# Reading an antibody interface on glycine cleavage system H protein

How does an antibody hold a surface that is acidic in one place, greasy in another, and bare backbone in a third? This site on the glycine cleavage system H protein of Gammaproteobacteria presents all three. Carboxylates and peptide groups give up water reluctantly unless they meet polar partners, while hydrophobic side chains call for a matching shape. Our structures, and the binding verdicts drawn from them, are computed rather than measured.

Target: MSQELRFCATHQWAQREGANRVRVGISEHAAEALGDIVYVELPEPGKQFHAGDVISGIESVKTASEIQSPVSGHLVECNQALDAAPELLNDAPLETWVFVLECDPAELDEEWQDLMDAPTYATLLETL

Starting antibody Fv: VH: QVQLQESGPGLVKPSQTLSLTCSFSGFSFTSRRIELGWIRQPSGKGLEWLAYISYSDSKSYNPSLKSRLTISKDTSKNQVSLKITSVTAADTAVYFCARQSARTRIYWGQGTLVTVSS VL: DIQMTQSTSSLSASVGDRVTITCRASQRILIYLAWYQQKPGKAVKLLIYYAFNLFSGVPSRFSGSGSGTDYTLTISSLQQEDFATYFCQQLFSYPYTFGQGTKLEIK

Predicted complex (target, then binder):
């Protein structure tokens, strides 16, 4: 509940859940840039991703794009609500997780330092 | 703990090729956000970025030196190497191995002095 | 290429002084600026990354500020161990250029 979001330059957010799990979603900026989201690919759990890898595709009425992993880990859960209601990502992007990753704690601690806090991410957005 | 250790020849004659190796440990070179490479500092002068290489083998070079530089990696040995061809006295410098992550957080090796002299 | 200018090459100060060191980019570099400290015979140390963020283990008397093209490193109360050369670097686009350095000397 009090877990702080961190952000990538590619516009995903990450939220730690204890030592070894991370929730992943898209930022408000990403949701706005995409427009009306109509499809999110939800891959099978178990696949390994490295930080910066493409996890899945995302499609809107305007365009198709990719969701990149903010940290390294393997996929343990996708948000199945997005199969029927992808527009949740437009309605409440920061409250709508897409993936849960299970991470090696030491690797996560190192990679977490690369992610931006909200003020740093806001500064990046102001200068785009 | 991130560690970077340079190895170099110390002395190289003009017109020869300078070869440098960096051995690294304390992190996985598997993230798309990590680049490894080289920065140099001639005596009494500023710092000059030379080259970076990514895990995916994407390479970037300082364009003022690009024709003489080759960066490579051997991930099985945790090594990154730089070659500089046709060296002159202007290539005399301390050479640092460096790791950047997410275009930020740079870790530096201790540096190795290379002198180009007859 | 993006030119990084540290207009002051040398600066004299006393222990306890507030010191500012400036760095100007020839174009906008967003948050992609780092500050480093270098002492003779010692490894180069990262102080500030993403323009404003204090690197782990760096004393809180160091801070970064600025935006667009103008950036400042501040040392709020100078200590004996802070006499060194300070460099900025942009990481916005290749080549990742450095400022020429500012040597901070004891007065």
């Amino acid at each position: 509940m009090s877990q702080e979001l961190r952000f990538c330059a590619t516009h995903q957010w990450a939220q730690r859940e204890g030592a070894n799990r991370v929730r992943v979603g898209i930022s408000e900026h990403a949701a706005e840039a995409l427009g009306d989201i109509v499809y999110v690919e939800l891959p099978e759990p178990g696949k390994q991703f490295h930080a910066g890898d493409v996890i899945s595709g995302i499609e809107s009425v305007k365009t198709a794009s990719e969701i990149q992993s903010p940290v390294s880990g393997h996929l343990v859960e996708c948000n199945q609500a997005l199969d029927a209601a992808p527009e949740l990502l437009n309605d409440a992007p920061l409250e709508t997780w897409v993936f849960v990753l299970e991470c090696d704690p030491a690797e996560l601690d190192e990679e977490w330092q690369d992610l931006m806090d909200a003020p740093t991410y806001a500064t990046l957005l102001e200068t785009l | 703990q991130v560690q970077l250790q340079e190895s170099g020849p110390g002395l190289v004659k003009p017109s020869q090729t300078l070869s440098l190796t960096c051995s690294f440990s304390g992190f996985s070179f598997t993230s798309r956000r990590i680049e490894l490479g080289w920065i140099r500092q001639p005596s009494g002068k500023g710092l000059e970025w030379l080259a970076y290489i990514s895990y995916s083998d994407s390479k970037s070079y300082n364009p003022s030196l690009k024709s003489r530089l080759t960066i490579s990696k051997d991930t099985s040995k945790n090594q990154v190497s730089l070659k500089i061809t046709s060296v002159t006295a202007a290539d005399t410098a301390v050479y640092f191995c460096a790791r950047q992550s997410a275009r930020t957080r740079i870790y530096w090796g201790q540096g190795t002095l290379v002198t180009v002299s007859s | 290429d993006i030119q990084m200018t540290q207009s002051t090459s040398s600066l004299s100060a006393s222990v306890g002084d507030r010191v500012t060191i400036t760095c100007r980019a020839s174009q906008r570099i967003l948050i992609y600026l780092a500050w480093y400290q270098q002492k003779p015979g010692k490894a180069v140390k990262l102080l500030i990354y993403y323009a404003f963020n204090l690197f782990s283990g760096v004393p809180s008397r160091f801070s970064g500020s600025g935006s667009g093209t103008d950036y400042t490193l501040t040392i709020s109360s100078l200590q004996q161990e802070d006499f060194a050369t300070y460099f900025c670097q942009q990481l916005f686009s290749y080549p990742y250029t450095f400022g020429q350095g500012t040597k901070l000397e004891i007065k």

H: and L: mark the antibody's heavy and light chains, and unprefixed residues belong to the target. Numbering runs sequentially along each chain. Each step is compared with the baseline, the best design so far.

## The helical surface and its borders

Step 1 pairs H:S28L with L:I31V. H:S28, in CDR-H1, grazes E107, while L:I31, in CDR-L1, rests against M116, T123 and L124. Would you call the result a stronger or weaker binder?

Prediction: Neither; it is comparable, and the baseline stands. The leucine settles against E107, and the shorter valine keeps T123 and L124 but loses M116. The changes might cancel, or both might matter little.

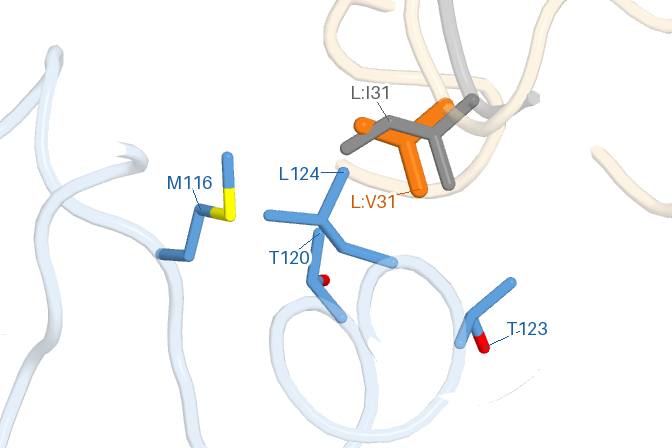
L:I31V, with the old side chain gray, the new one orange, and target residues M116, T120, T123 and L124 blue. The close-ups each come from a single predicted structure, whose polar contacts are dashed; the description keeps to bonds found in a majority of the models.

Step 2 makes H:T30Y and H:R105H. H:T30 lies against the target's H50. H:R105, in CDR-H3, forms salt bridges with E110 and D114, hydrogen-bonds to the E110 backbone and touches Q113. Suppose we claim this variant binds better. Do you agree?

Prediction: Disagree; it is about equal and is set aside. The tyrosine keeps the H50 contact, the histidine has no steady partner, and H:S31 gains a hydrogen bond to the A51 backbone. Gains in CDR-H1 may offset the lost salt bridges.

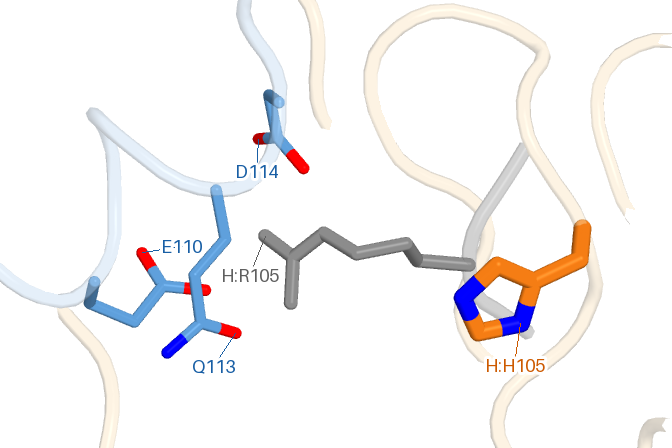
H:R105H beside target residues E110, Q113 and D114.

Step 3 is L:Y50H, in CDR-L2. The tyrosine hydrogen-bonds to the D114 backbone and leans on M116 and T120. Is this mutation likely to harm binding?

Prediction: Yes, severely, so the tyrosine stays. Only the T120 contact survives. Histidine is probably too short to reach the backbone and cover the methionine.

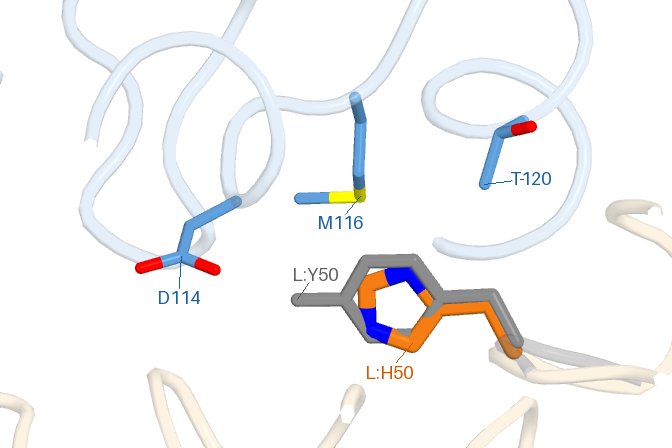
L:Y50H with target residues D114, M116 and T120.

Step 4 takes L:I31V alone, trimming the isoleucine that meets M116, T123 and L124. Stronger or weaker?

Prediction: Neither, and we keep isoleucine. Valine again loses only M116, suggesting that this particular contact is dispensable and that the leucine in step 1 adds little.

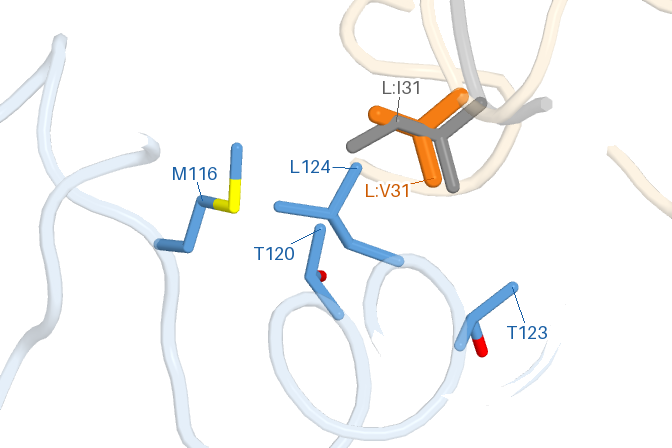
L:I31V facing target residues M116, T120, T123 and L124.

## Around CDR-H3 and the light-chain loops

Step 5 is H:T104A, at a CDR-H3 position with no steady target contact. The claim is that it beats the baseline. Agree or disagree?

Prediction: Agree; it binds better in the model, and H:T104A is carried forward. Alanine has no steady contact either, but framework residue L:Y49 gains a hydrogen bond to the Q113 backbone. The smaller side chain may let its surroundings settle closer to the target.

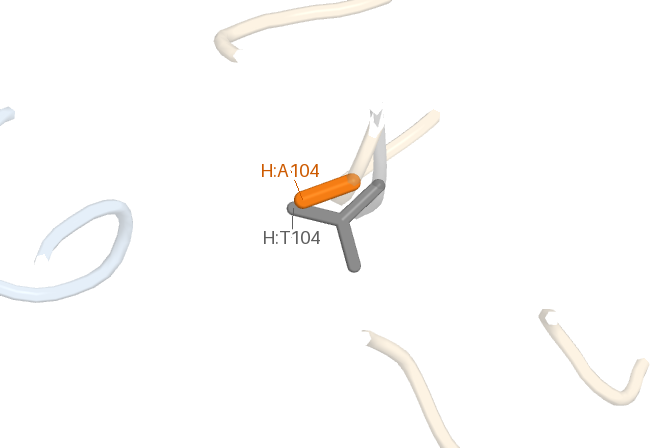
H:T104A, with no target residue near enough to draw.

Step 6 combines L:N53T and L:F92N. L:N53, in CDR-L2, hydrogen-bonds to T120, while L:F92, in CDR-L3, has no lasting contact with the target. Is the pair likely to be harmful?

Prediction: No, likely beneficial, and both join the baseline. The threonine only brushes T120, and the new asparagine finds no target partner. These contacts do not explain the gain, and we cannot credit either mutation separately.

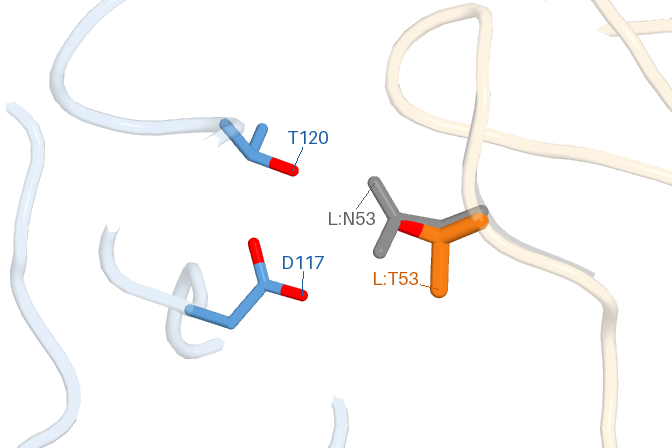
L:N53T near target residues D117 and T120.

## The heavy-chain loops

Step 7 makes H:R33G and L:R28E. In the current baseline, H:R33 of CDR-H1 hydrogen-bonds to the backbone of S69 and P70 and lies against the proline. L:R28, in CDR-L1, skims T127. Do you expect stronger or weaker binding?

Prediction: Weaker, so neither is kept. Glycine loses the hold on S69 and P70, while glutamate still skims T127. The heavy-chain loss is the likelier cause, although the pair does not isolate it.

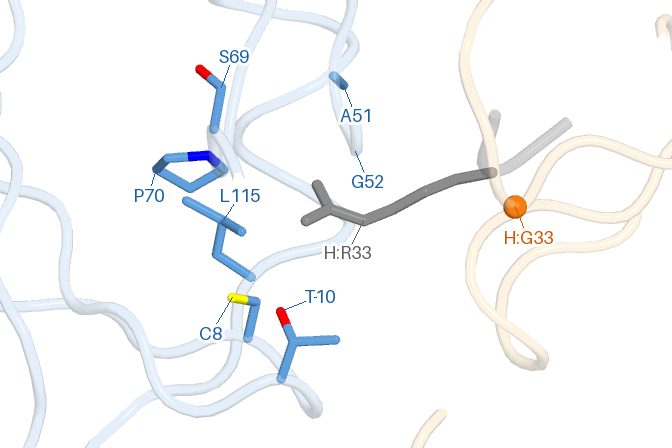
H:R33G among target residues including C8, G52, S69 and P70.

Step 8 is H:S31F, replacing a CDR-H1 serine that lightly touches the target's H50, A51 and E111. Would you agree that this makes a better binder?

Prediction: Disagree; it is far worse, and serine stays. The ring presses against H50 and E107, yet its bulk probably disturbs the seating of the loop. More contact need not mean a better fit.

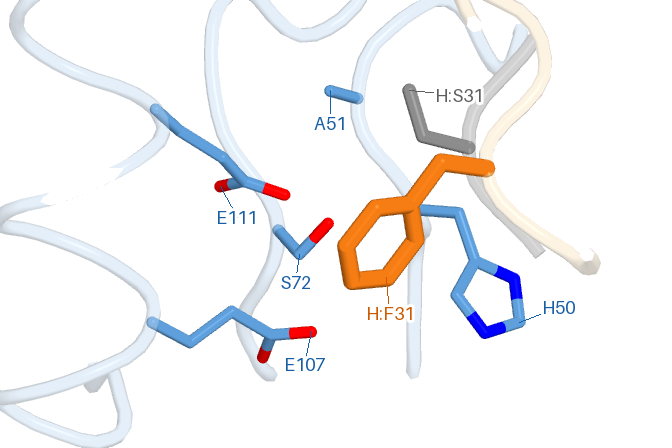
H:S31F with target residues H50, A51, S72, E107 and E111.

Step 9 is H:S58D, in CDR-H2, where the serine makes no steady target contact. Is it likely to hurt?

Prediction: No, likely neutral, and the baseline is unchanged. Aspartate also makes no steady contact, so its charge is presumably too distant to matter much.

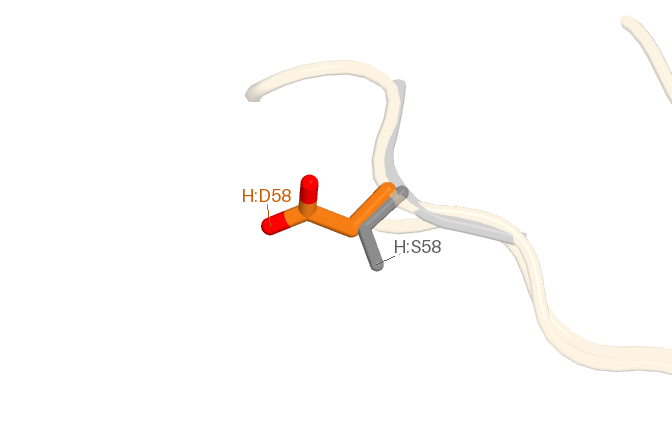
H:S58D, with no target residue close enough to show.

Step 10 makes H:R99H and H:S101R in CDR-H3. H:R99 forms a salt bridge with E110, and H:S101 hydrogen-bonds to D114. Is the result stronger or weaker?

Prediction: Neither; it is comparable and is not adopted. Histidine lets go of E110, but the new arginine pairs with both E110 and D114. H:R33 also gains contact with A51, and H:Y107 with E110. The acidic patch seems to accept positive charge from either position.

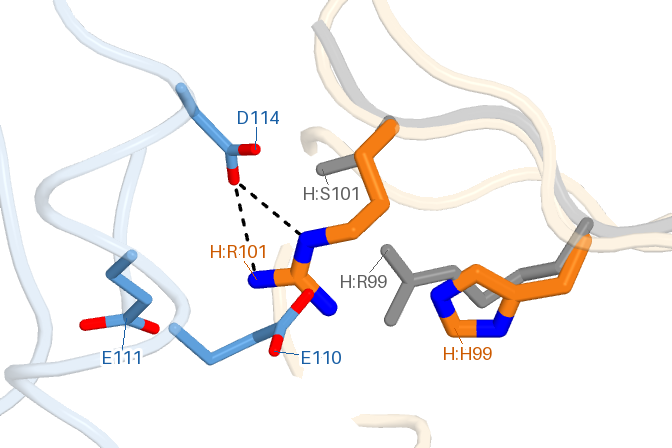
H:S101R and H:R99H opposite target residues E110, E111 and D114.

Step 11 joins H:S58D to H:I106T, in CDR-H3. Neither original residue steadily touches the target. The claim is better binding: agree or disagree?

Prediction: Agree, and both enter the baseline. Neither new residue engages the target, so contacts offer no explanation. Since H:S58D alone is neutral, H:I106T probably matters, by itself or together with the aspartate, perhaps through loop shape.

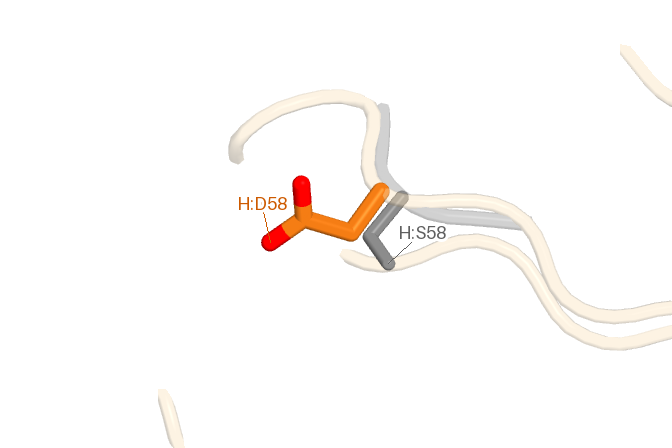
H:S58D, with no target residue within drawing range.

Step 12 is H:S31L. In this baseline, the serine hydrogen-bonds to the A51 backbone. Is leucine likely to be harmful?

Prediction: Yes, very harmful, and it is dropped. Leucine meets E107 and E111 but has no hydroxyl for A51, and H:R33 loses its bond to S69. As with phenylalanine, bulk here appears to unseat the loop.

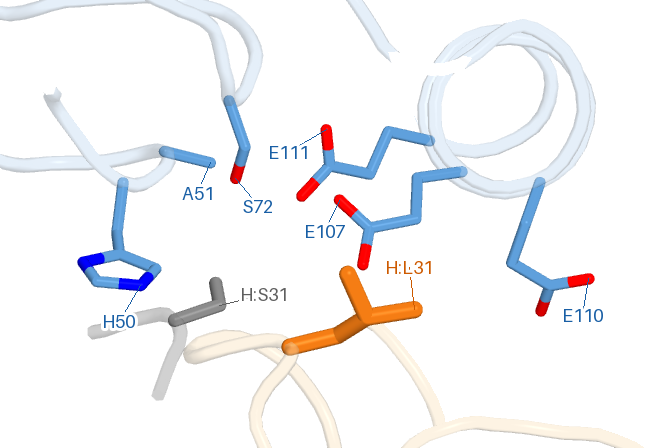
H:S31L among target residues including H50, A51, E107 and E111.

## Across both chains

Step 13 combines H:S31T, at the serine bonded to A51, with L:I31F, at the isoleucine against M116, T123 and L124. Would you call this stronger or weaker?

Prediction: Much weaker, so the baseline stands. Threonine touches A51 without the hydrogen bond, and H:R33 loses its bond to S69. Phenylalanine keeps M116 and L124 but loses T123, while L:L30 comes away from L124. Crowding at either site could be responsible.

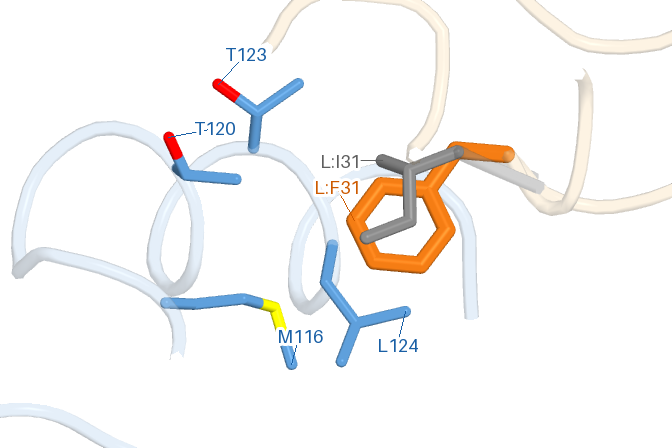
L:I31F beside target residues M116, T120, T123 and L124.

Step 14 makes H:A102S and L:F52L. The CDR-H3 alanine sits against D114, and the CDR-L2 phenylalanine against T123. Do you accept the claim that this improves binding?

Prediction: No; it is about equal, and neither is kept. Both contacts persist, and serine adds a hydrogen bond to D114. That bond may merely repay the cost of displacing water, though opposing effects could hide within the pair.

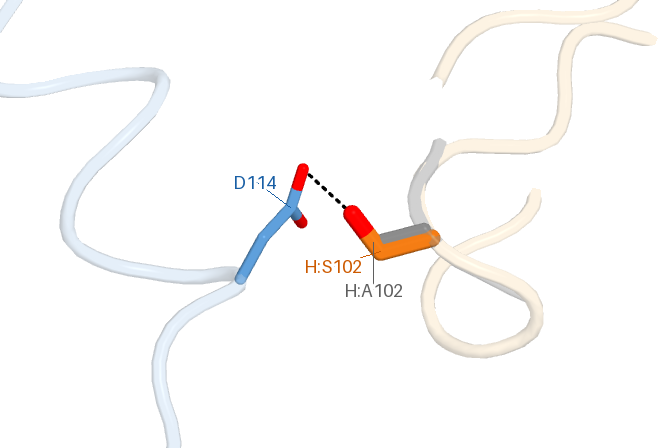
H:A102S next to target residue D114.

Step 15 is L:F55Y, at a CDR-L2 ring that only grazes Q113. Is it likely to harm binding?

Prediction: No, likely neutral, and phenylalanine stays. Tyrosine grazes Q113 too, and its hydroxyl apparently finds no useful partner.

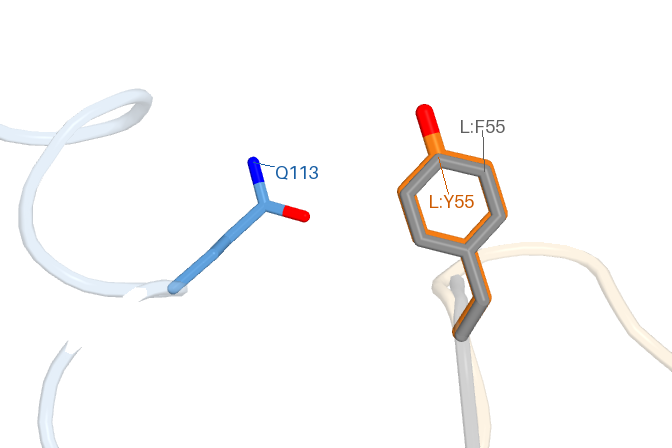
L:F55Y near target residue Q113.

## The whole interface

The best design carries H:S58D, H:T104A, H:I106T, L:N53T and L:F92N. It is predicted to bind far better than the start, with a confidently modelled interface.

Final design: VH: QVQLQESGPGLVKPSQTLSLTCSFSGFSFTSRRIELGWIRQPSGKGLEWLAYISYSDDKSYNPSLKSRLTISKDTSKNQVSLKITSVTAADTAVYFCARQSARARTYWGQGTLVTVSS VL: DIQMTQSTSSLSASVGDRVTITCRASQRILIYLAWYQQKPGKAVKLLIYYAFTLFSGVPSRFSGSGSGTDYTLTISSLQQEDFATYFCQQLNSYPYTFGQGTKLEIK

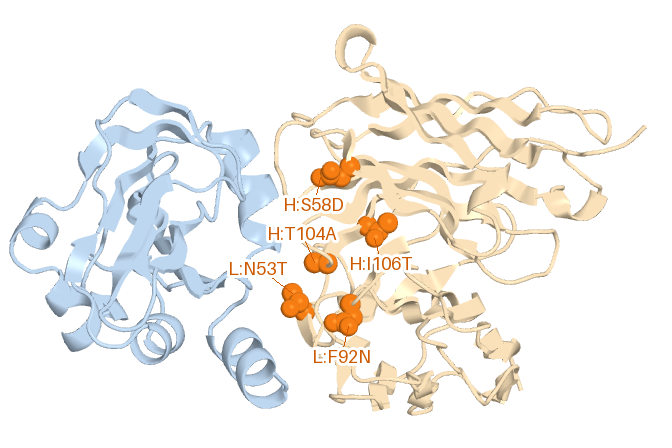
The final complex, with the target pale blue, the binder pale orange, and side chains that differ from the start as orange spheres.

What, then, does this target want? Along its exposed backbone, the predictions favor well-placed hydrogen bonds: small H:S31 for A51, and long H:R33 for S69 and P70. Beside them, H:T30 bonds to the target's H50, while H:R32 pairs backbone to backbone with A51 and forms a salt bridge with D53.

At E110 and D114, the modelled partners are the positive H:R99 and H:R105, supported by the hydroxyls of H:S101 and H:Y107. This arrangement seems adaptable, since variants that move or remove one arginine fare about equally.

Over M116, T123 and L124, the predictions favor aliphatic and aromatic cover from L:L30, L:I31, L:Y32 and L:F52, with tyrosines L:Y49 and L:Y50 reaching the backbone of Q113 and D114.

They disfavor bulk at H:S31 and histidine in place of L:Y50. Paired mutations also cast doubt on removing H:R33 or enlarging L:I31. The predicted gains come from residues that end up with little or no target contact, so the favored approach is to preserve the anchors and adjust the positions around them.